The target is a DUF4430 domain-containing protein.

Target sequence: MKAKWIIAILIVASLHCSPGEQSQSASGENSIEITLEGPSNAPEANKAIKVEFEEGTVLDLLLKTSSQGLLKFKYSGVGEKAFVESLQGVGPAGDGESGKYWIYSINGKLSNLGVGSQTIRGGDRLKWCYLSFAERNNCADK

Starting minibinder sequence: SLEEELEVIEEIVGTGTIMQMTYRELKKLKRKLKRIRREDPDNARARVYLGMVKALMKEPERAKYANQ

Co-folded model of the target and the binder:
């Protein structure tokens, strides 16, 4: 008869102290999902990758992806003056206000910072969009 | 110099300072970028920044000065 009352106590405790319900995000904290939404005629500029990354600038992240052969990019300048000239072989195209180039958002929010100034950390979602500046809000969630 | 001017503009863009600039400040920046483009027509940075400045000058909070 001892086993039955012990089992009932354990069942009640398990129902209220079940913290294991979907605490599944821990392994993703040190990785970043990078999505590219490039021109429709460039398949390699339209993909998603995931990369291990703890913390740094978006430029640091791009350098890591390039060193791992995951993405190709070219840039000029240093630090806060850094400019991404191309991503996956796709660079600026067109003239004036309708000219397109790479713009990015983090966690659905448009960044107004250059890649050398914007911090990013594991668990973040980075999205690159090939847009004119006037269209830039299309890279944000809504 | 042209490269020195472009480096100042790159810092203005990269730090997000450009998003805080008035219509008149953007108009001065536009003049500088047009000169840079004329002197270095293949400069991708100058082309991108010029398009950015023009778009910002047309945003509603700034556009009231467009006919001055």
């Amino acid at each position: 008869m001892k086993a039955k009352w012990i089992i009932a106590i354990l069942i009640v405790a398990s129902l209220h102290c079940s913290p294991g319900e979907q605490s599944q995000s821990a392994s993703g904290e040190n990785s970043i999902e990078i999505t590219l939404e490039g021109p429709s005629n460039a398949p390699e500029a339209n993909k998603a990758i995931k990369v291990e990354f703890e913390e740094g600038t978006v430029l640091d992240l791009l350098l890591k992806t390039s060193s791992q052969g995951l993405l190709k990019f070219k840039y000029s300048g240093v630090g806060e003056k850094a400019f991404v000239e191309s991503l996956q072989g796709v660079g600026p195209a067109g003239d004036g206000e309708s000219g397109k180039y790479w713009i990015y958002s983090i966690n659905g929010k448009l960044s107004n910072l250059g890649v050398g100034s914007q911090t990013i950390r594991g668990g973040d979602r980075l999205k690159w969009c090939y847009l004119s500046f006037a269209e830039r809000n299309n890279c944000a969630d809504k | 110099s042209l490269e020195e001017e472009l480096e100042v503009i790159e810092e203005i863009v990269g730090t997000g300072t450009i998003m805080q600039m008035t219509y008149r400040e953007l108009k001065k920046l536009k003049r500088k970028l047009k000169r840079i483009r004329r002197e270095d027509p293949d400069n991708a940075r100058a082309r991108v920044y010029l398009g950015m400045v023009k778009a910002l000058m047309k945003e509603p909070e700034r556009a009231k000065y467009a006919n001055q």

Nothing here is measured: every structure and every effect on binding is a computed prediction.

## Round 1: T15F and K58S

Is the T15F, K58S variant worse at binding the target than the starting design?

Prediction: Yes, far worse. The binder's Phe15 rests against target Glu80, as threonine did, while Ser58 replaces a salt bridge to target Glu97 with a hydrogen bond. Either a bulky ring beside a carboxylate or the lost charge pair could be responsible. Neither edit is kept.

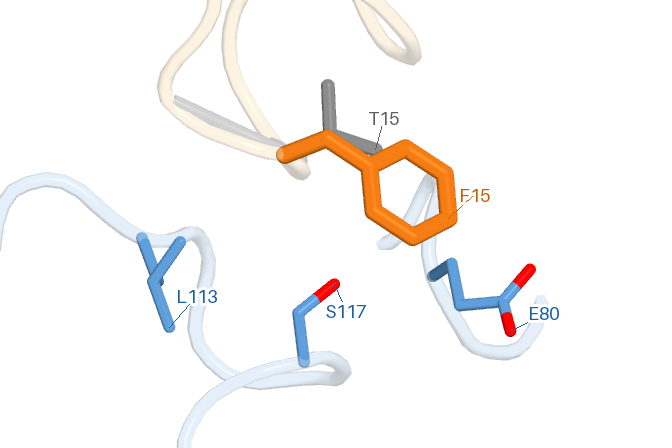
T15F with target Glu80, Leu113 and Ser117, showing the old side chain in gray, the new one in orange and target residues in blue. Dashes in these pictures mark polar contacts in a single prediction; the text counts only contacts that most of the models share.

## Round 2: K54L and K58S

Suppose K54L and K58S are introduced. What happens to binding?

Prediction: Binding stays put. Leu54 touches target Gly96 instead of Glu97, and Ser58 again hydrogen-bonds to Glu97. Elsewhere, binder Arg47 gains a salt bridge to target Asp95, and binder Glu7 loses one to target Lys81. Since K58S is tolerated here, T15F looks the likelier problem in round 1. The starting design stands.

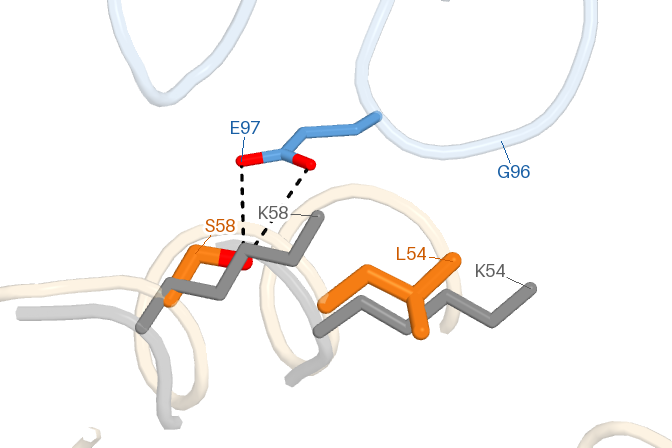
K54L and K58S with target Gly96 and Glu97.

## Round 3: V13I

Is the V13I variant a stronger binder?

Prediction: No, it is weaker. Like valine, Ile13 only grazes target Asn112 and Gly114, so its own contacts do not explain the decline. Binder Met19 loses touch with target Phe133, suggesting an indirect cost of the added bulk. The edit is dropped.

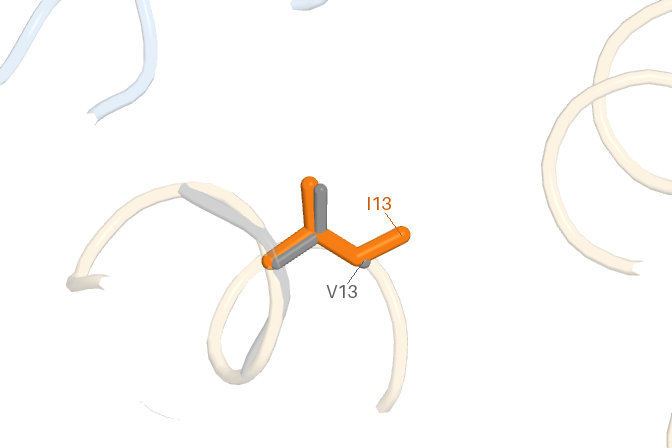
V13I, with no target residue near enough to draw.

## Round 4: M52L

Does M52L strengthen binding to the target?

Prediction: No, binding gets much weaker. Leu52, in the binder's third helix, still meets target Phe133, and binder Val48 now reaches that ring too, but binder Met19 and Leu56 both lose it. Flexible, unbranched methionine may let its neighbors fit around the ring in a way that leucine cannot. Met52 stays.

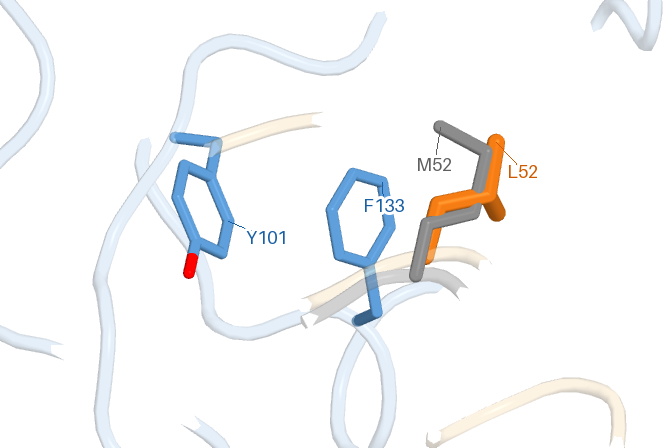
M52L with target Tyr101 and Phe133.

## Round 5: L56T

If you tried L56T, what outcome would you anticipate?

Prediction: A steep decline. Binder Leu56 lies against target Phe133, but the variant cannot be modelled reliably, so its contacts are unknown. A shorter, more polar threonine plausibly covers the ring less well. Leu56 stays.

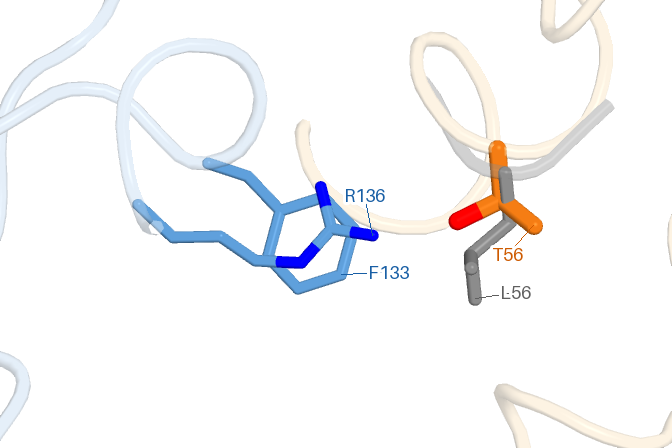
L56T with target Phe133 and Arg136.

## Round 6: E11L and K58L

Do E11L and K58L do anything to binding at all?

Prediction: Not really, the pair is neutral. Leu11 keeps contact with target Glu80 and Lys81 while removing a negative charge near Glu80. Leu58 still touches target Glu97 but cannot form the salt bridge, and binder Lys54 loses contact with that glutamate. Reduced repulsion may offset lost attraction. Neither edit is kept.

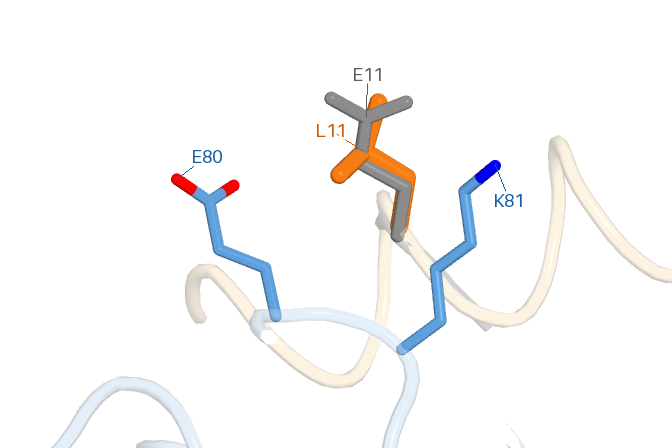
E11L with target Glu80 and Lys81.

## Round 7: E11Q and M19G

Is the E11Q, M19G variant worse at binding than the best design so far?

Prediction: Yes, much worse. Gln11 trades repulsion with target Glu80 for a hydrogen bond, which looks favorable. Gly19, in a binder loop, gives up methionine's contacts with target Asn112 and Phe133. That loss is the likelier cause, though the edits are not tested separately. Both are discarded.

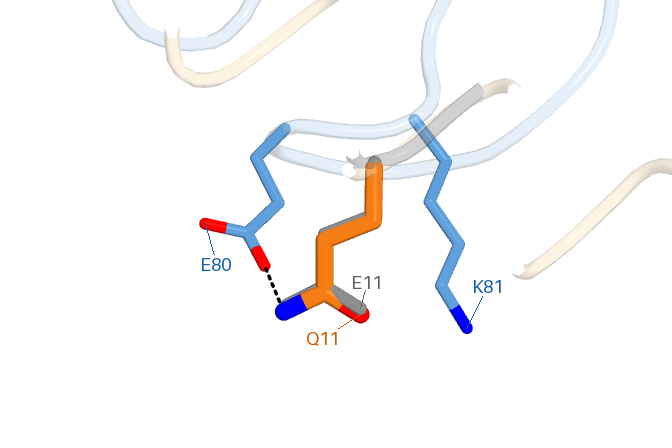
E11Q with target Glu80 and Lys81.

## Round 8: R45P

What happens to binding when R45P is introduced?

Prediction: Binding increases. In the binder's third helix, Pro45 sits against target Phe83, as arginine did, so the contacts alone do not explain the gain. A compact nonpolar residue may suit this aromatic surface better than a long, charged one. R45P is carried forward.

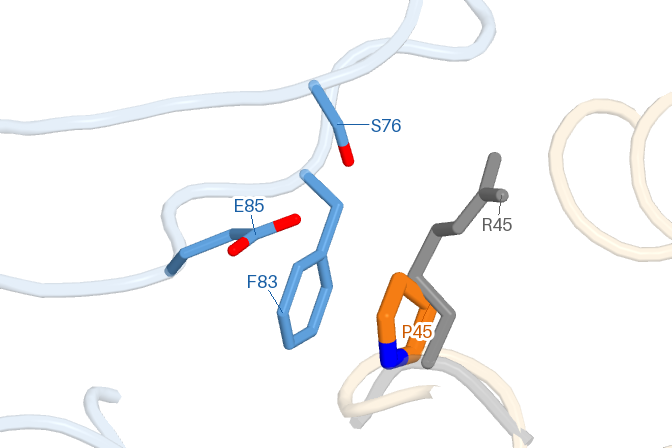
R45P with target Ser76, Phe83 and Glu85.

## Round 9: N67D

Does adding N67D give a stronger binder?

Prediction: No, it binds about as well. Position 67 lies in the binder's tail, where neither asparagine nor aspartate makes lasting contact with the target. The edit is not kept.

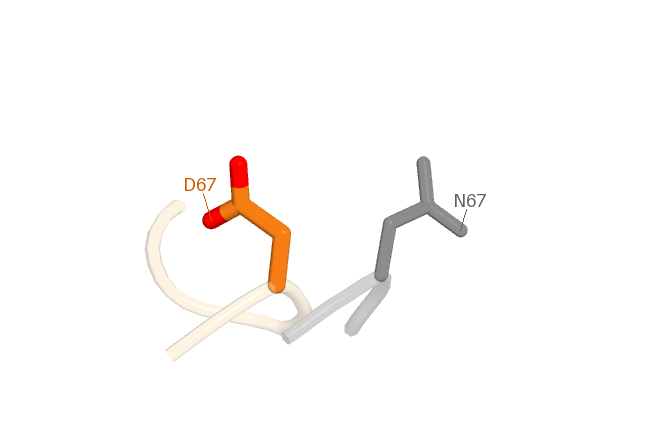
N67D, with no target residue near enough to draw.

## Round 10: V13F and V48I

Do V13F and V48I strengthen binding?

Prediction: No, binding gets far weaker. Phe13 still only brushes target Asn112 and Gly114, and Ile48 keeps valine's contacts with target Phe83, Pro92 and Tyr101. Binder Met52 gains target Tyr101, but binder Met19 loses target Phe133, as in round 3. Extra bulk at either position may disturb the fit. Both edits are dropped.

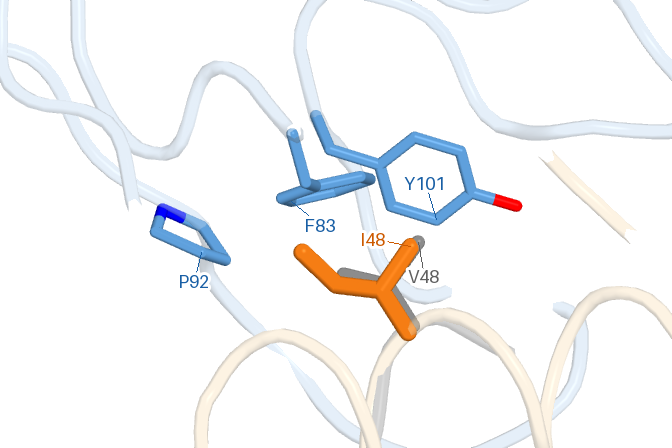
V48I with target Phe83, Pro92 and Tyr101.

## Round 11: E7D and V13Y

What would you anticipate from E7D together with V13Y?

Prediction: A decline. In the binder's first helix, Asp7 preserves the salt bridge to target Lys81, and Tyr13 settles against target Phe83 and Gly114, while binder Thr15 loses target Glu80. Neither edit is isolated, but every variant that enlarges position 13 fares worse, suggesting that bulk is unwelcome there. Neither is kept.

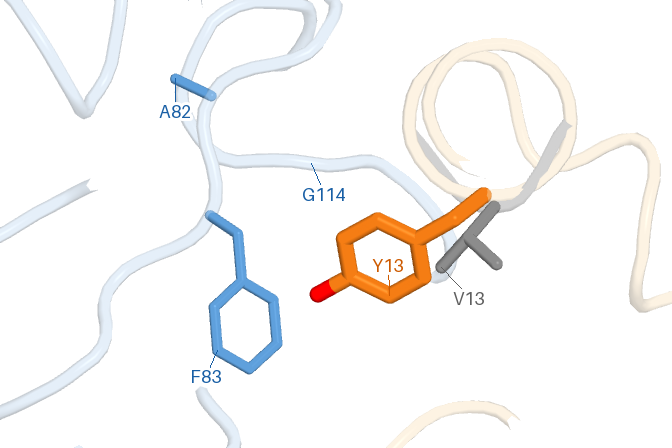
V13Y with target Ala82, Phe83 and Gly114.

## Round 12: A44T and A55V

Do A44T and A55V affect binding at all?

Prediction: Yes, they strengthen it. Both alanines, in the binder's third helix, scarcely reach the target. Thr44 now rests on target Phe83 and Pro92, and Val55 on target Glu97, Phe133 and Ala134. Slightly larger side chains seem to fill gaps beside the aromatic rings, though each edit's share is unknown. Both join R45P in the best design so far.

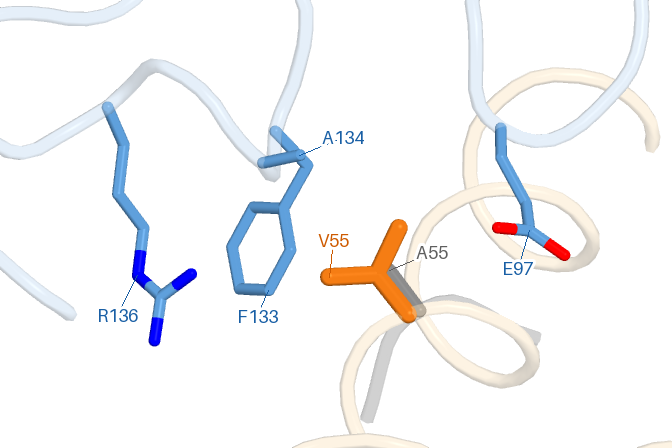
A55V with target Glu97, Phe133, Ala134 and Arg136.

## Round 13: N67D

With N67D added to this design, is binding worse?

Prediction: No, it is equivalent. As in round 9, neither residue at this tail position engages the target steadily, so the new charge presumably has nothing to act on. Asn67 stays.

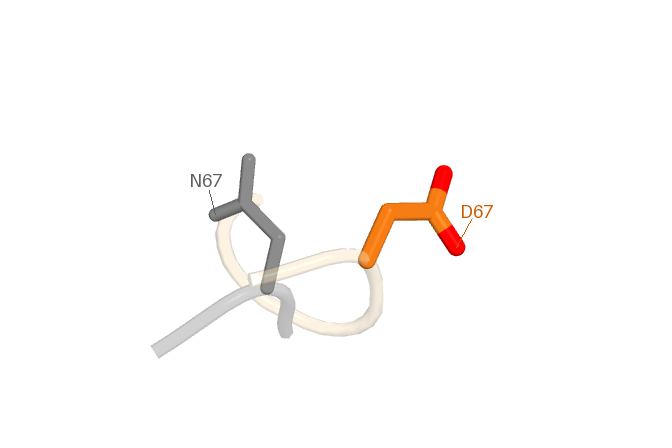
N67D, with no target residue close enough to show.

## Round 14: R24K and K54L

Suppose R24K and K54L go in together. What happens to binding?

Prediction: Binding holds about level. Position 24, in the binder's second helix, has no stable target contact either way. Leu54 touches target Glu97 as lysine did, suggesting that a positive charge is dispensable there. Neither edit is kept.

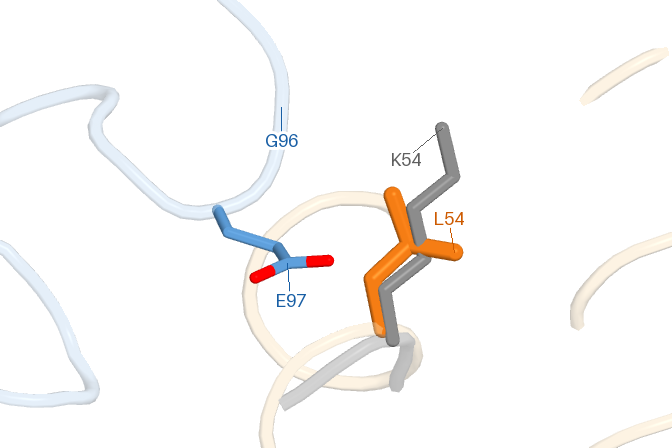
K54L with target Gly96 and Glu97.

## Round 15: P45I and Y49H

Is the P45I, Y49H variant a stronger binder?

Prediction: No, it binds about as well. Ile45 and His49 both retain contact with target Phe83, although binder Thr44 loses it. Isoleucine's apparent ability to stand in suggests that round 8's gain owes more to replacing arginine with something nonpolar than to proline's rigidity. Pro45 and Tyr49 stay.

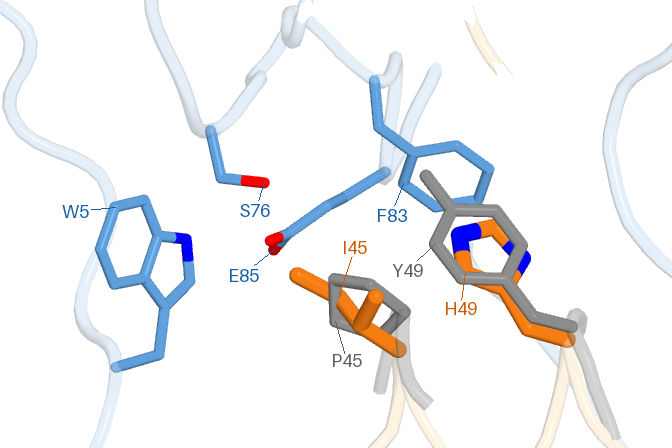
P45I and Y49H with target Trp5, Ser76, Phe83 and Glu85.

## Round 16: R47L and E59L

Do R47L and E59L strengthen binding?

Prediction: No, binding gets weaker. In the best design so far, binder Arg47 and Glu59 form salt bridges with target Asp95 and Arg136, respectively. Leu47 still touches Asp95 and Leu59 hardly reaches Arg136, and neither can pair with a charge. Losing one or both bridges probably explains the decline. Both edits are discarded.

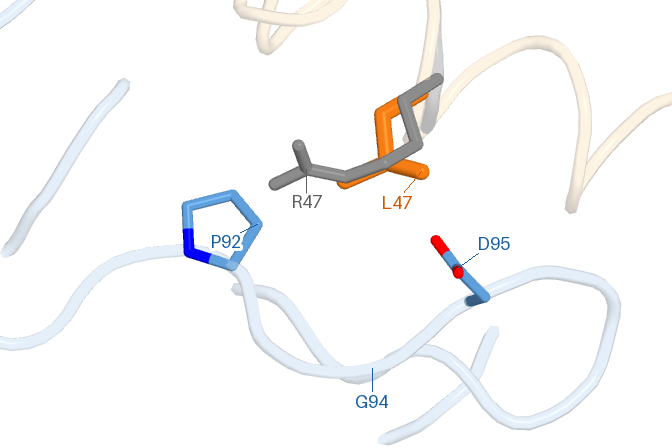
R47L with target Pro92, Gly94 and Asp95.

## What this target wants

The best design overall carries R45P, A44T and A55V, and is predicted to bind far better than the start, with a confidently modelled interface.

Final sequence: SLEEELEVIEEIVGTGTIMQMTYRELKKLKRKLKRIRREDPDNTPARVYLGMVKVLMKEPERAKYANQ

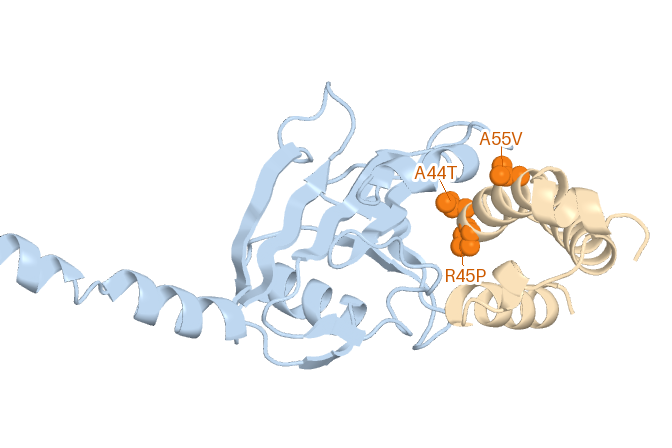
The final complex, with the target in pale blue, the binder in pale orange and the side chains changed by A44T, R45P and A55V as orange spheres.

The predictions favor closely fitted, mostly nonpolar side chains around two target rings. Target Phe83 is covered by binder Thr44, a nonpolar residue at 45, Val48 and an aromatic residue at 49. Target Phe133 is surrounded by binder Met19, Met52, Val55 and Leu56.

Around these patches, the predictions favor keeping binder Arg47 and Glu59 opposite target Asp95 and Arg136, whereas the charges at binder positions 11, 54 and 58 appear more negotiable. The modelled first helix adds a salt bridge from Glu7 to target Lys81 and backbone hydrogen bonds from Gly14 to target Gly114 and Ser117.

In the binder, the predictions argue against enlarging Val13, putting leucine at 52 or threonine at 56 and, less certainly, adding a bulky ring at 15 or removing the side chain of Met19.